# Swapping side chains on a minibinder for a UBZ1-type domain-containing protein

The target was a UBZ1-type domain-containing protein from Caligidae, possibly just one domain of it.

Target sequence: MMSGSSRVRLESTRISLEEKCSAQEKRIEELEKENASLVHSRREVYEEVKDLHAGNIALRERNLKLGRELARLSKENIRLEKDLGSLESGEDWNAIKEELLLQRRLLYNRFLPFIKNSLPHLDRTCPMCEYNFSPSTTSQMEFEAHVIQHFPYENEEVFYDTGHSFSS

Starting binder: MSLVRFFFNLMLLIDKVLESDDNRYEFVIALRQLFRAIREESRESEDDDDEEEREILKELARFVRRALRRLRRS

Structure prediction before any mutation:
């Protein structure tokens, strides 16, 4: 049987525990609201990151497209500068090529004796094609003949007014 | 030795022009470099064979200069 003093202590303990439970329930409710708010904020940040990632992809594609356009315009500028240089010369390219071919023949014939005297001093590497000739497979005379073979038209006299080349 | 190399370099440059329609700027650059090298060699030749070689080098330099003028303007 509980005494009147024991009953008072038990009632006081019961009231204290009820106040503690009420406080804990209130704290749980506050934490649940906080958690819901954080979950919402996390989702908003996730969606923002997704949008920024998509934006970054679009910017990278735009940069690539601009790079290709820059390359195309650079090639066009080079082509236009070349065309302008041709106009400034006052002569067409084919006329220049014909002159160069004639000058090549005249220059070759003018300097042929000096060239022939200099050929023995080469390293057996052809100065026209850079092929290296082994002494074990090719004589010096054969090497020098190879170098001269790069000038077939310059080695023939061409006089169309007198017909074909004379015999030699 | 240097004259023979200059001669063949010039012949190779002319071959490249004859093979292509669009090497004009590269050819002008290469000719300018060749002209500079020929002039420097012409100043530095000193032995007895140098008189003939020096005159031949001057002839090559004049040829390259004329070609450069035609390629850039008349």
């Amino acid at each position: 049987m509980m005494s009147g003093s024991s009953r008072v202590r038990l009632e006081s303990t019961r009231i204290s525990l009820e106040e503690k439970c009420s406080a804990q329930e209130k704290r749980i409710e506050e934490l649940e609201k906080e958690n819901a708010s954080l979950v919402h904020s996390r989702r908003e940040v996730y969606e923002e990151v997704k949008d920024l990632h998509a934006g970054n992809i679009a910017l990278r594609e735009r940069n690539l497209k601009l790079g290709r356009e820059l390359a195309r315009l650079s090639k066009e500028n080079i082509r236009l500068e070349k065309d302008l240089g041709s106009l400034e010369s006052g002569e067409d390219w084919n006329a220049i090529k014909e002159e160069l071919l004639l000058q090549r023949r005249l220059l070759y014939n003018r300097f042929l004796p000096f060239i022939k005297n200099s050929l023995p001093h080469l390293d057996r590497t052809c100065p026209m094609c850079e092929y290296n000739f082994s002494p074990s497979t090719t004589s010096q005379m054969e090497f020098e003949a190879h170098v001269i073979q790069h000038f077939p038209y310059e080695n023939e006299e061409v006089f169309y007014d007198t017909g074909h080349s004379f015999s030699s | 030795m240097s004259l023979v190399r200059f001669f063949f370099n010039l012949m190779l440059l002319i071959d490249k022009v004859l093979e292509s329609d669009d090497n004009r700027y590269e050819f002008v650059i290469a000719l300018r470099q060749l002209f500079r090298a020929i002039r420097e060699e012409s100043r530095e030749s000193e032995d007895d064979d140098d008189e003939e070689e020096r005159e031949i080098l001057k002839e090559l330099a004049r040829f390259v200069r004329r070609a450069l003028r035609r390629l850039r303007r008349s």

All structures and binding effects here are model predictions, and experiments might show otherwise.

## Trial 1: Leu18→Met, Glu59→Gln

Honestly, the Leu18→Met, Glu59→Gln mutant looked like a wash in the predictions, so the starting binder remained the working design. On the binder's first helix, Met18 kept leucine's contact with target Lys97 and also reached Leu100 and Leu101. On its third helix, Gln59 traded a salt bridge with target Arg110 for a hydrogen bond. The extra packing may have offset the lost charge pairing.

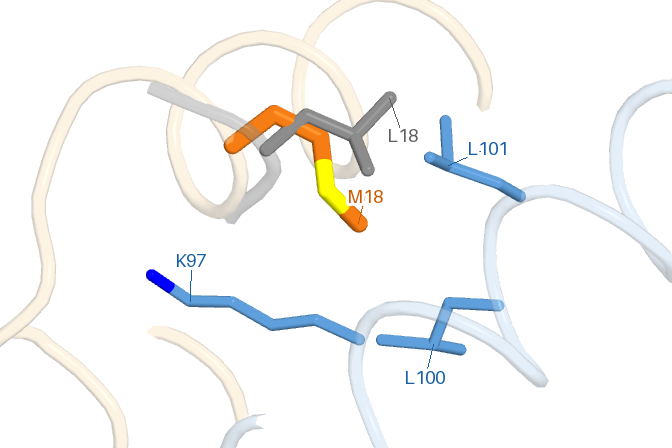
Leu18→Met beside target Lys97, Leu100 and Leu101, with the old side chain gray, the new one orange and target residues blue. Throughout, dashed lines are the polar contacts of just the one model drawn; the description keeps to bonds found in a majority of the models.

## Trial 2: Phe7→Lys, Asn23→Leu

Put simply, Phe7→Lys with Asn23→Leu was predicted to make the binder stick far less tightly, and both were dropped. The variant could not be placed reliably on the target. Binder Phe7 had nestled against target Leu107, Tyr108 and Ile115, whereas loop residue Asn23 had no lasting contact. Putting a charge into that greasy patch was the likelier culprit.

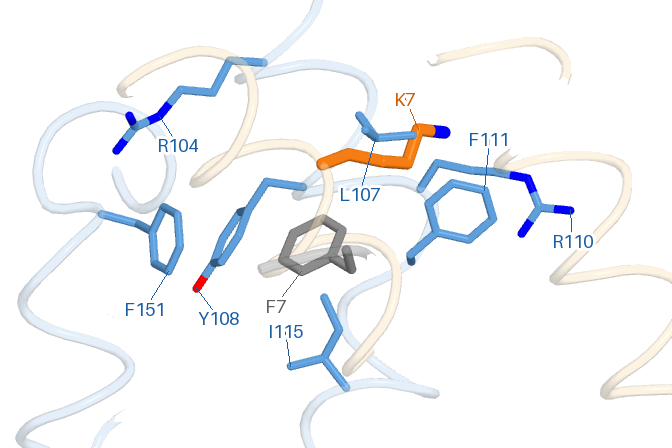
Phe7→Lys, overlaid on the earlier pose, near target Leu107, Tyr108, Phe111 and Ile115.

## Trial 3: Arg66→Met, Arg72→Ala, Ser74→Gly

Arg66→Met, Arg72→Ala and Ser74→Gly left the modelled hold on the target about as it was, and were not kept. Near the binder's C-terminus, Met66 lost arginine's faint touch on target Gln103, Ala72 newly met Asp83, and Gly74 grazed Ser86. The original side chains had apparently contributed little.

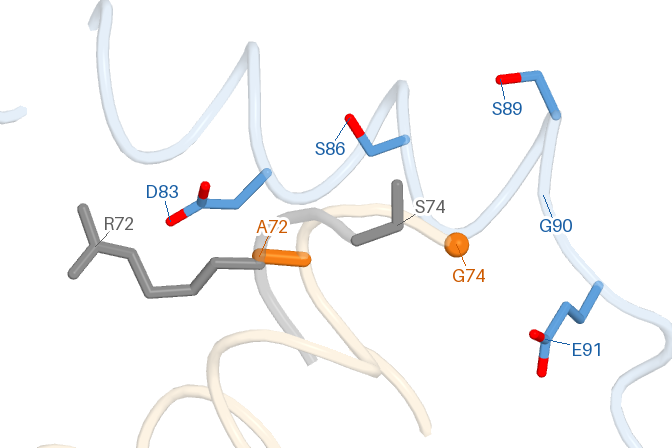
Arg72→Ala and Ser74→Gly near target Asp83 and Ser86.

## Trial 4: Met11→Leu, Ser20→Thr, Arg73→Gly

Set against the working design, the Met11→Leu, Ser20→Thr, Arg73→Gly variant was indistinguishable in predicted binding and was put aside. Binder Leu11, in the first helix, still met target Arg104, Met128 and Phe151 but missed Leu107. In the binder's loops, Thr20 made a backbone hydrogen bond to target Lys97, and Gly73 brushed Asp83 and its neighbors. The pose shifted, with gains and losses that seemingly balanced.

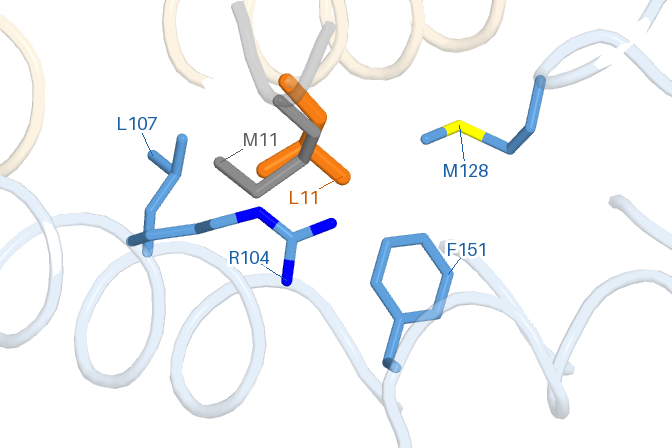
Met11→Leu among target Arg104, Leu107, Met128 and Phe151.

## Trial 5: Leu18→Phe, Leu60→Lys

The Leu18→Phe, Leu60→Lys mutant looked like a step backward in the predictions and was discarded. No dependable pose emerged. Binder Leu18 had rested on target Lys97, and Leu60, in the third helix, on Leu107 and Phe111. Either a bulky ring at 18 or a charge against those nonpolar residues could have been responsible.

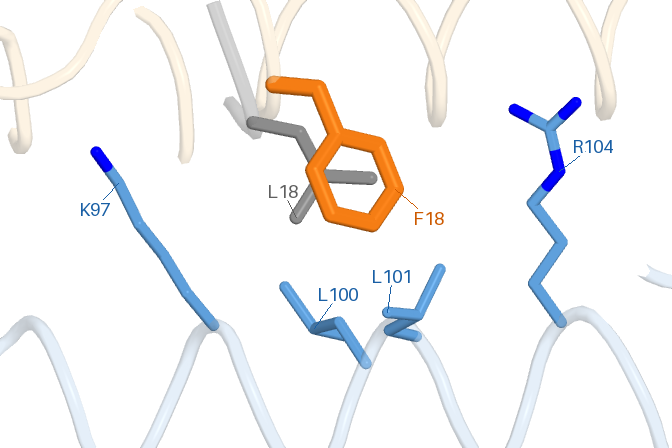
Leu18→Phe, overlaid on the earlier pose, near target Lys97, Leu100, Leu101 and Arg104.

## Trial 6: Met11→Arg, Glu59→Phe

Met11→Arg with Glu59→Phe was expected to make the binder stick much less tightly, so neither stayed. The complex had no trustworthy arrangement. Binder Arg11 would have brought positive charge into a largely nonpolar site beside target Arg104, while Phe59 could not pair with target Arg110. Since Gln59 had been tolerated, position 11 was the stronger suspect.

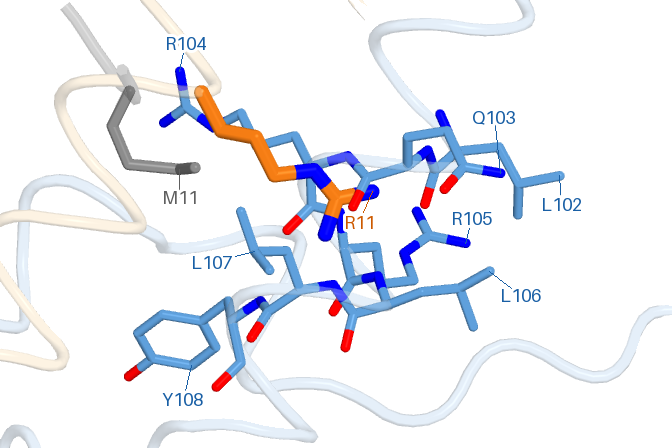
Met11→Arg, overlaid on the earlier pose, near target Arg104, Leu107 and Tyr108.

## Trial 7: Met11→Phe, Leu12→Arg

Met11→Phe and Leu12→Arg left the predicted hold tighter, and this variant became the working design. Binder Phe11 kept methionine's partners and added target Tyr108 and Ile115. As the pose shifted, binder Phe7 gave up those same residues and Leu107. Binder Arg12 still lay against target Met128, as leucine had, and added a salt bridge to Glu130. The ring plausibly filled the hydrophobic site better, though either swap could have helped.

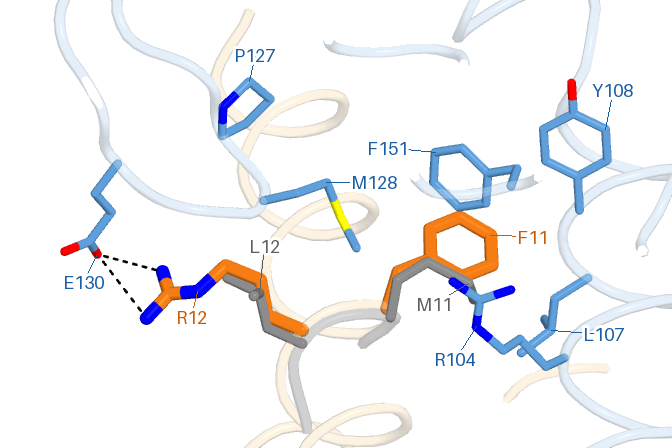
Met11→Phe and Leu12→Arg with target Tyr108, Met128, Glu130 and Phe151.

## Trial 8: Met1→Ser, Asn9→Arg, Glu53→Asn

The Met1→Ser, Asn9→Arg, Glu53→Asn variant proved superior in computed binding, and all three swaps were carried forward. In the binder's third helix, Glu53 had leaned on target Phe111, whereas Asn53 hydrogen-bonded to Arg110. Binder Ser1 lost methionine's contact with target His121, and position 9 stayed off the interface. Binder Arg12 also lost its bridge to target Glu130, so the contacts did not clearly explain the gain.

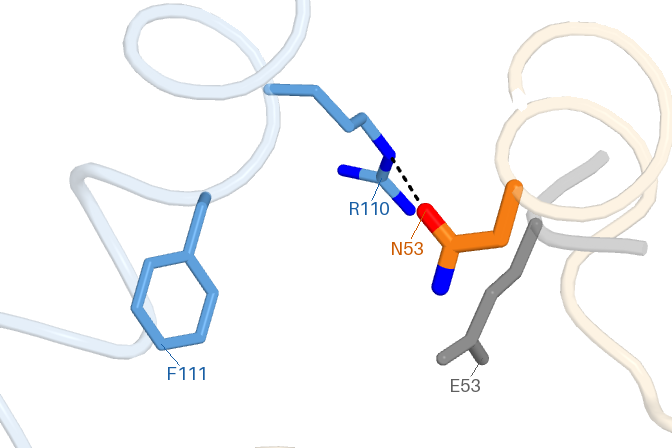
Glu53→Asn beside target Arg110 and Phe111.

## Trial 9: Asp50→Gln, Phe63→Leu, Arg70→Leu

Honestly, Asp50→Gln, Phe63→Leu and Arg70→Leu together looked like a setback for predicted binding, and were rejected. The binder lost salt bridges from loop residue Asp50 to target Arg110 and from Arg70 to target Asp92; its unchanged Glu52 also let go of Arg110. In the third helix, Leu63 exchanged target Ile96 and Leu100 for Gln103, while Leu70 picked up Ile96. The missing charge pairs offered a plausible explanation.

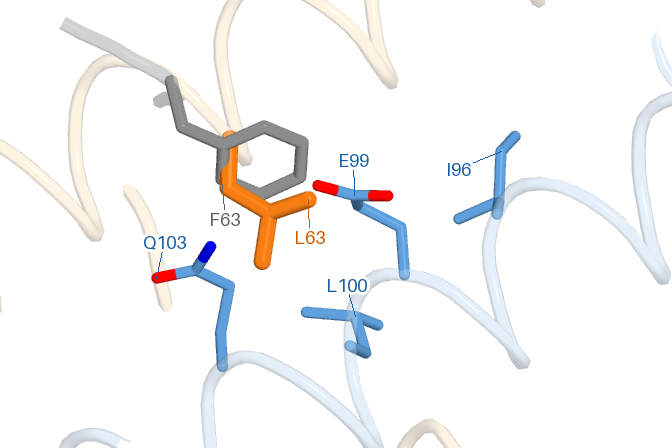
Phe63→Leu near target Ile96, Glu99, Leu100 and Gln103.

## Trial 10: Ser20→Met, Glu59→Gln

Put simply, with Ser20→Met and Glu59→Gln the binder was predicted to stick much as before, and the working design stood. Binder Ser20 had only skimmed target Trp93. Met20 hydrogen-bonded to target Lys97 through the backbone, which requires no particular side chain. By now, binder position 59 had no persistent contact as either residue.

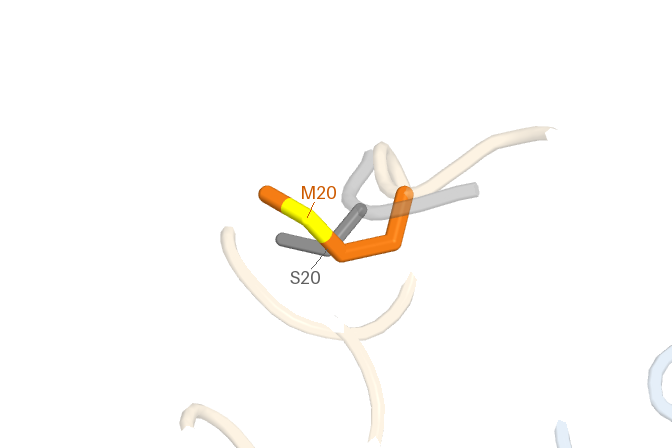
Ser20→Met, with no target residue close enough to be drawn.

## Trial 11: Phe7→Ile, Phe27→Gly, Leu60→His

Phe7→Ile, Phe27→Gly and Leu60→His tightened the modelled hold and entered the working design. Binder Ile7 met target Phe111, Phe114 and Ile115, where the ring had met Leu107 and Phe111. Binder His60 added a hydrogen bond to leucine's existing contact with target Gln103 and also reached Leu107. Histidine can offer both packing and a polar partner without lysine's full charge, which may have suited this spot. In the second helix, Gly27 surrendered phenylalanine's packing against target Trp93, Ile96 and Lys97, so that ring appeared dispensable in this combination.

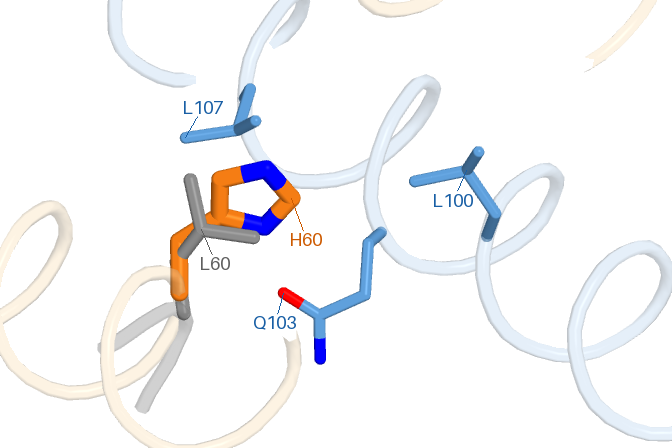
Leu60→His beside target Leu100, Gln103 and Leu107.

## Trial 12: Arg12→Lys, Asn53→Val, Phe63→Val

Compared with the working design, the Arg12→Lys, Asn53→Val, Phe63→Val variant was about level in predicted binding and was not adopted. Binder Lys12 preserved arginine's contacts with target Met128 and the Pro127 backbone, adding a salt bridge to Glu130. Binder Val53 traded the hydrogen bond to target Arg110 for contact with Phe114, and Val63 lost target Leu100. This tolerance of a smaller residue at 63 hinted that the salt bridges had mattered more in trial 9.

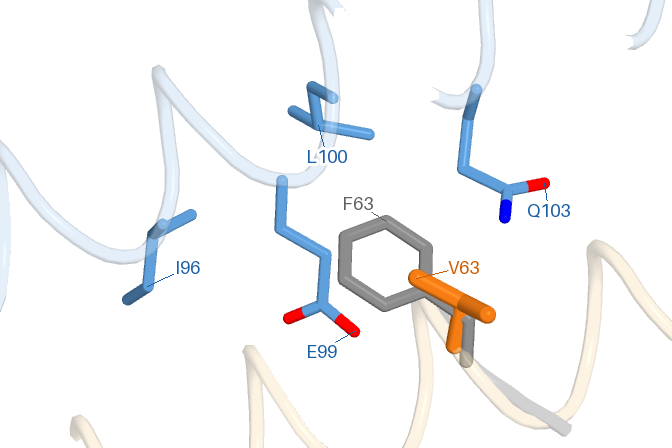
Phe63→Val near target Ile96, Glu99, Leu100 and Gln103.

## Trial 13: Leu3→Phe, Leu71→Ala

The Leu3→Phe, Leu71→Ala mutant looked like an improvement in the predictions and became the working design. Early in the binder's first helix, Phe3 spanned target Phe111 and Phe114, where leucine had reached only Phe114. Late in the third, Ala71 kept target Trp93 but released Ile96, while binder Arg70 gained a salt bridge to target Glu99. Aromatic packing, a closer fit around the smaller alanine, or both may have helped.

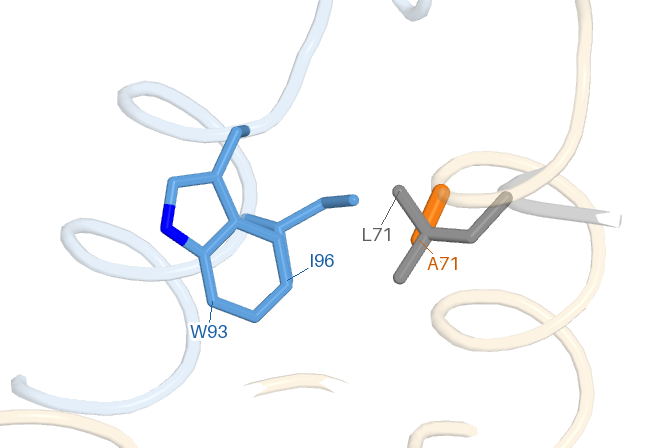
Leu71→Ala beside target Trp93 and Ile96.

## Trial 14: Leu18→Ala, Arg24→Trp

Leu18→Ala with Arg24→Trp was predicted to make the binder stick less tightly, and both were dropped. Binder Leu18 had covered target Lys97, Leu100 and Leu101, with a backbone hydrogen bond to Lys97; alanine retained only Leu101. In the binder's second helix, Trp24 still touched target Trp93 but lost arginine's hydrogen bond to the Leu87 backbone. Either loss could have cost affinity.

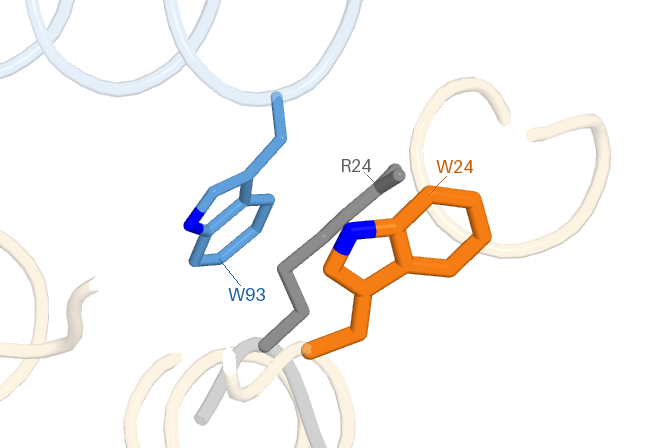
Arg24→Trp beside target Trp93.

## Trial 15: Val4→Phe, Phe8→Tyr, Tyr25→Val

Val4→Phe, Phe8→Tyr and Tyr25→Val left the computed hold looser, and were not retained. Binder Phe4 reached beyond target Ser118 to Ile115 and Pro127, while Tyr8 lost both of those and Val147, keeping Met128 and Phe151. Binder Phe11 and Arg12 also came away from target Met128, and Val25 only brushed target Leu87, where tyrosine had packed. Crowding by Phe4, or the new hydroxyl at 8, may have disturbed this nonpolar cluster.

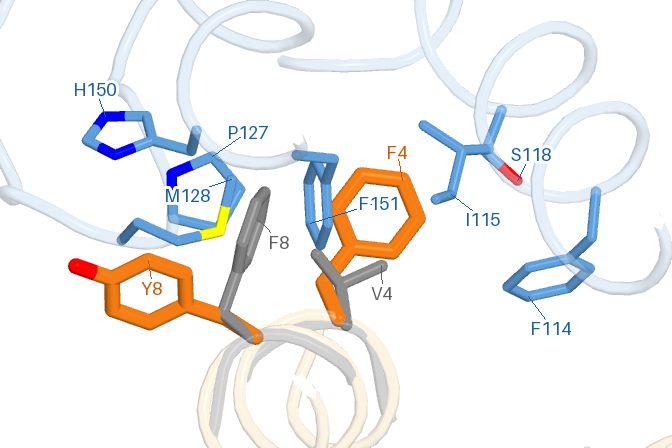
Phe8→Tyr and Val4→Phe near target Ile115, Ser118, Pro127, Met128 and Phe151.

## Trial 16: Phe11→Val, Ser20→Phe

Set against the working design, the Phe11→Val, Ser20→Phe variant was far inferior in predicted binding and was discarded. Binder Val11 fell short of target Leu107 and Tyr108, and binder Phe3 and Ile7 lost target Phe114. Binder Phe20 replaced serine's light touches with backbone hydrogen bonds to target Trp93 and Lys97. Because position 20 had accepted other swaps and leucine had sufficed at 11, valine was probably too small for the site.

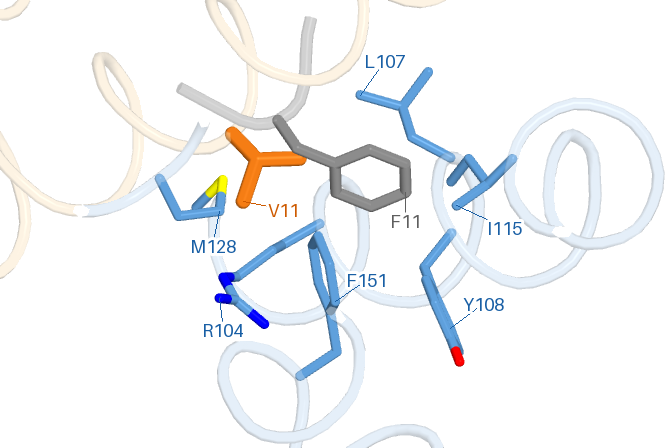
Phe11→Val among target Arg104, Leu107, Tyr108, Ile115, Met128 and Phe151.

## What the target wants from a binder

The best design came from trial 13 and also carried the swaps of trials 7, 8 and 11. Its predicted binding was far better than the starting binder's, with a confidently modelled interface.

Final binder: SSFVRFIFRLFRLIDKVLESDDNRYEGVIALRQLFRAIREESRESEDDDDEENREILKEHARFVRRALRRARRS

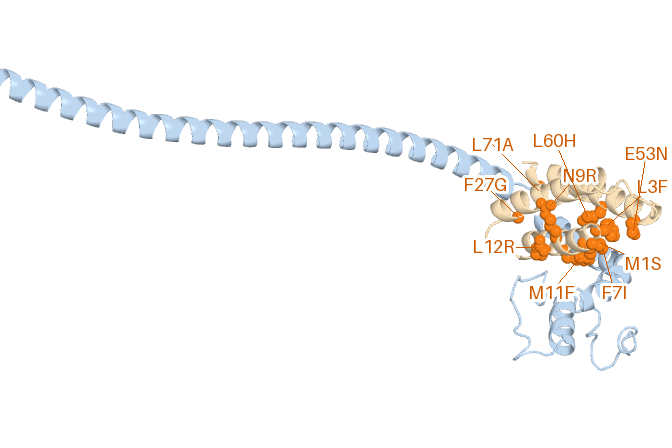
The final complex, with the target pale blue, the binder pale orange and side chains that differ from the start as orange spheres.

The predictions favored a hydrophobic face on the binder's first helix. Phe3 and Ile7 covered target Phe111 and Phe114, while Phe8 and Phe11 sat against the patch formed by Leu107, Tyr108, Ile115, Met128 and Phe151. Further along, leucine or methionine at binder position 18 suited target Lys97, Leu100 and Leu101.

Around that core, the predictions favored complementary polar groups. Binder Asp50, Glu52 and Asn53 engaged target Arg110, although valine was tolerated at 53. Binder His60 met target Gln103, Arg70 paired with target Asp92 and Glu99, and arginine or lysine at 12 reached the target's Pro127 backbone. Binder Asp15 and Asp21 paired with target Arg104 and Lys97 but were never varied.

The predictions argued against positive charge at binder positions 7, 11 and possibly 60, a small side chain at 11 or 18, crowding around Phe8, and stripping the charges at 50 and 70. Since every trial combined swaps, these preferences remained inferences.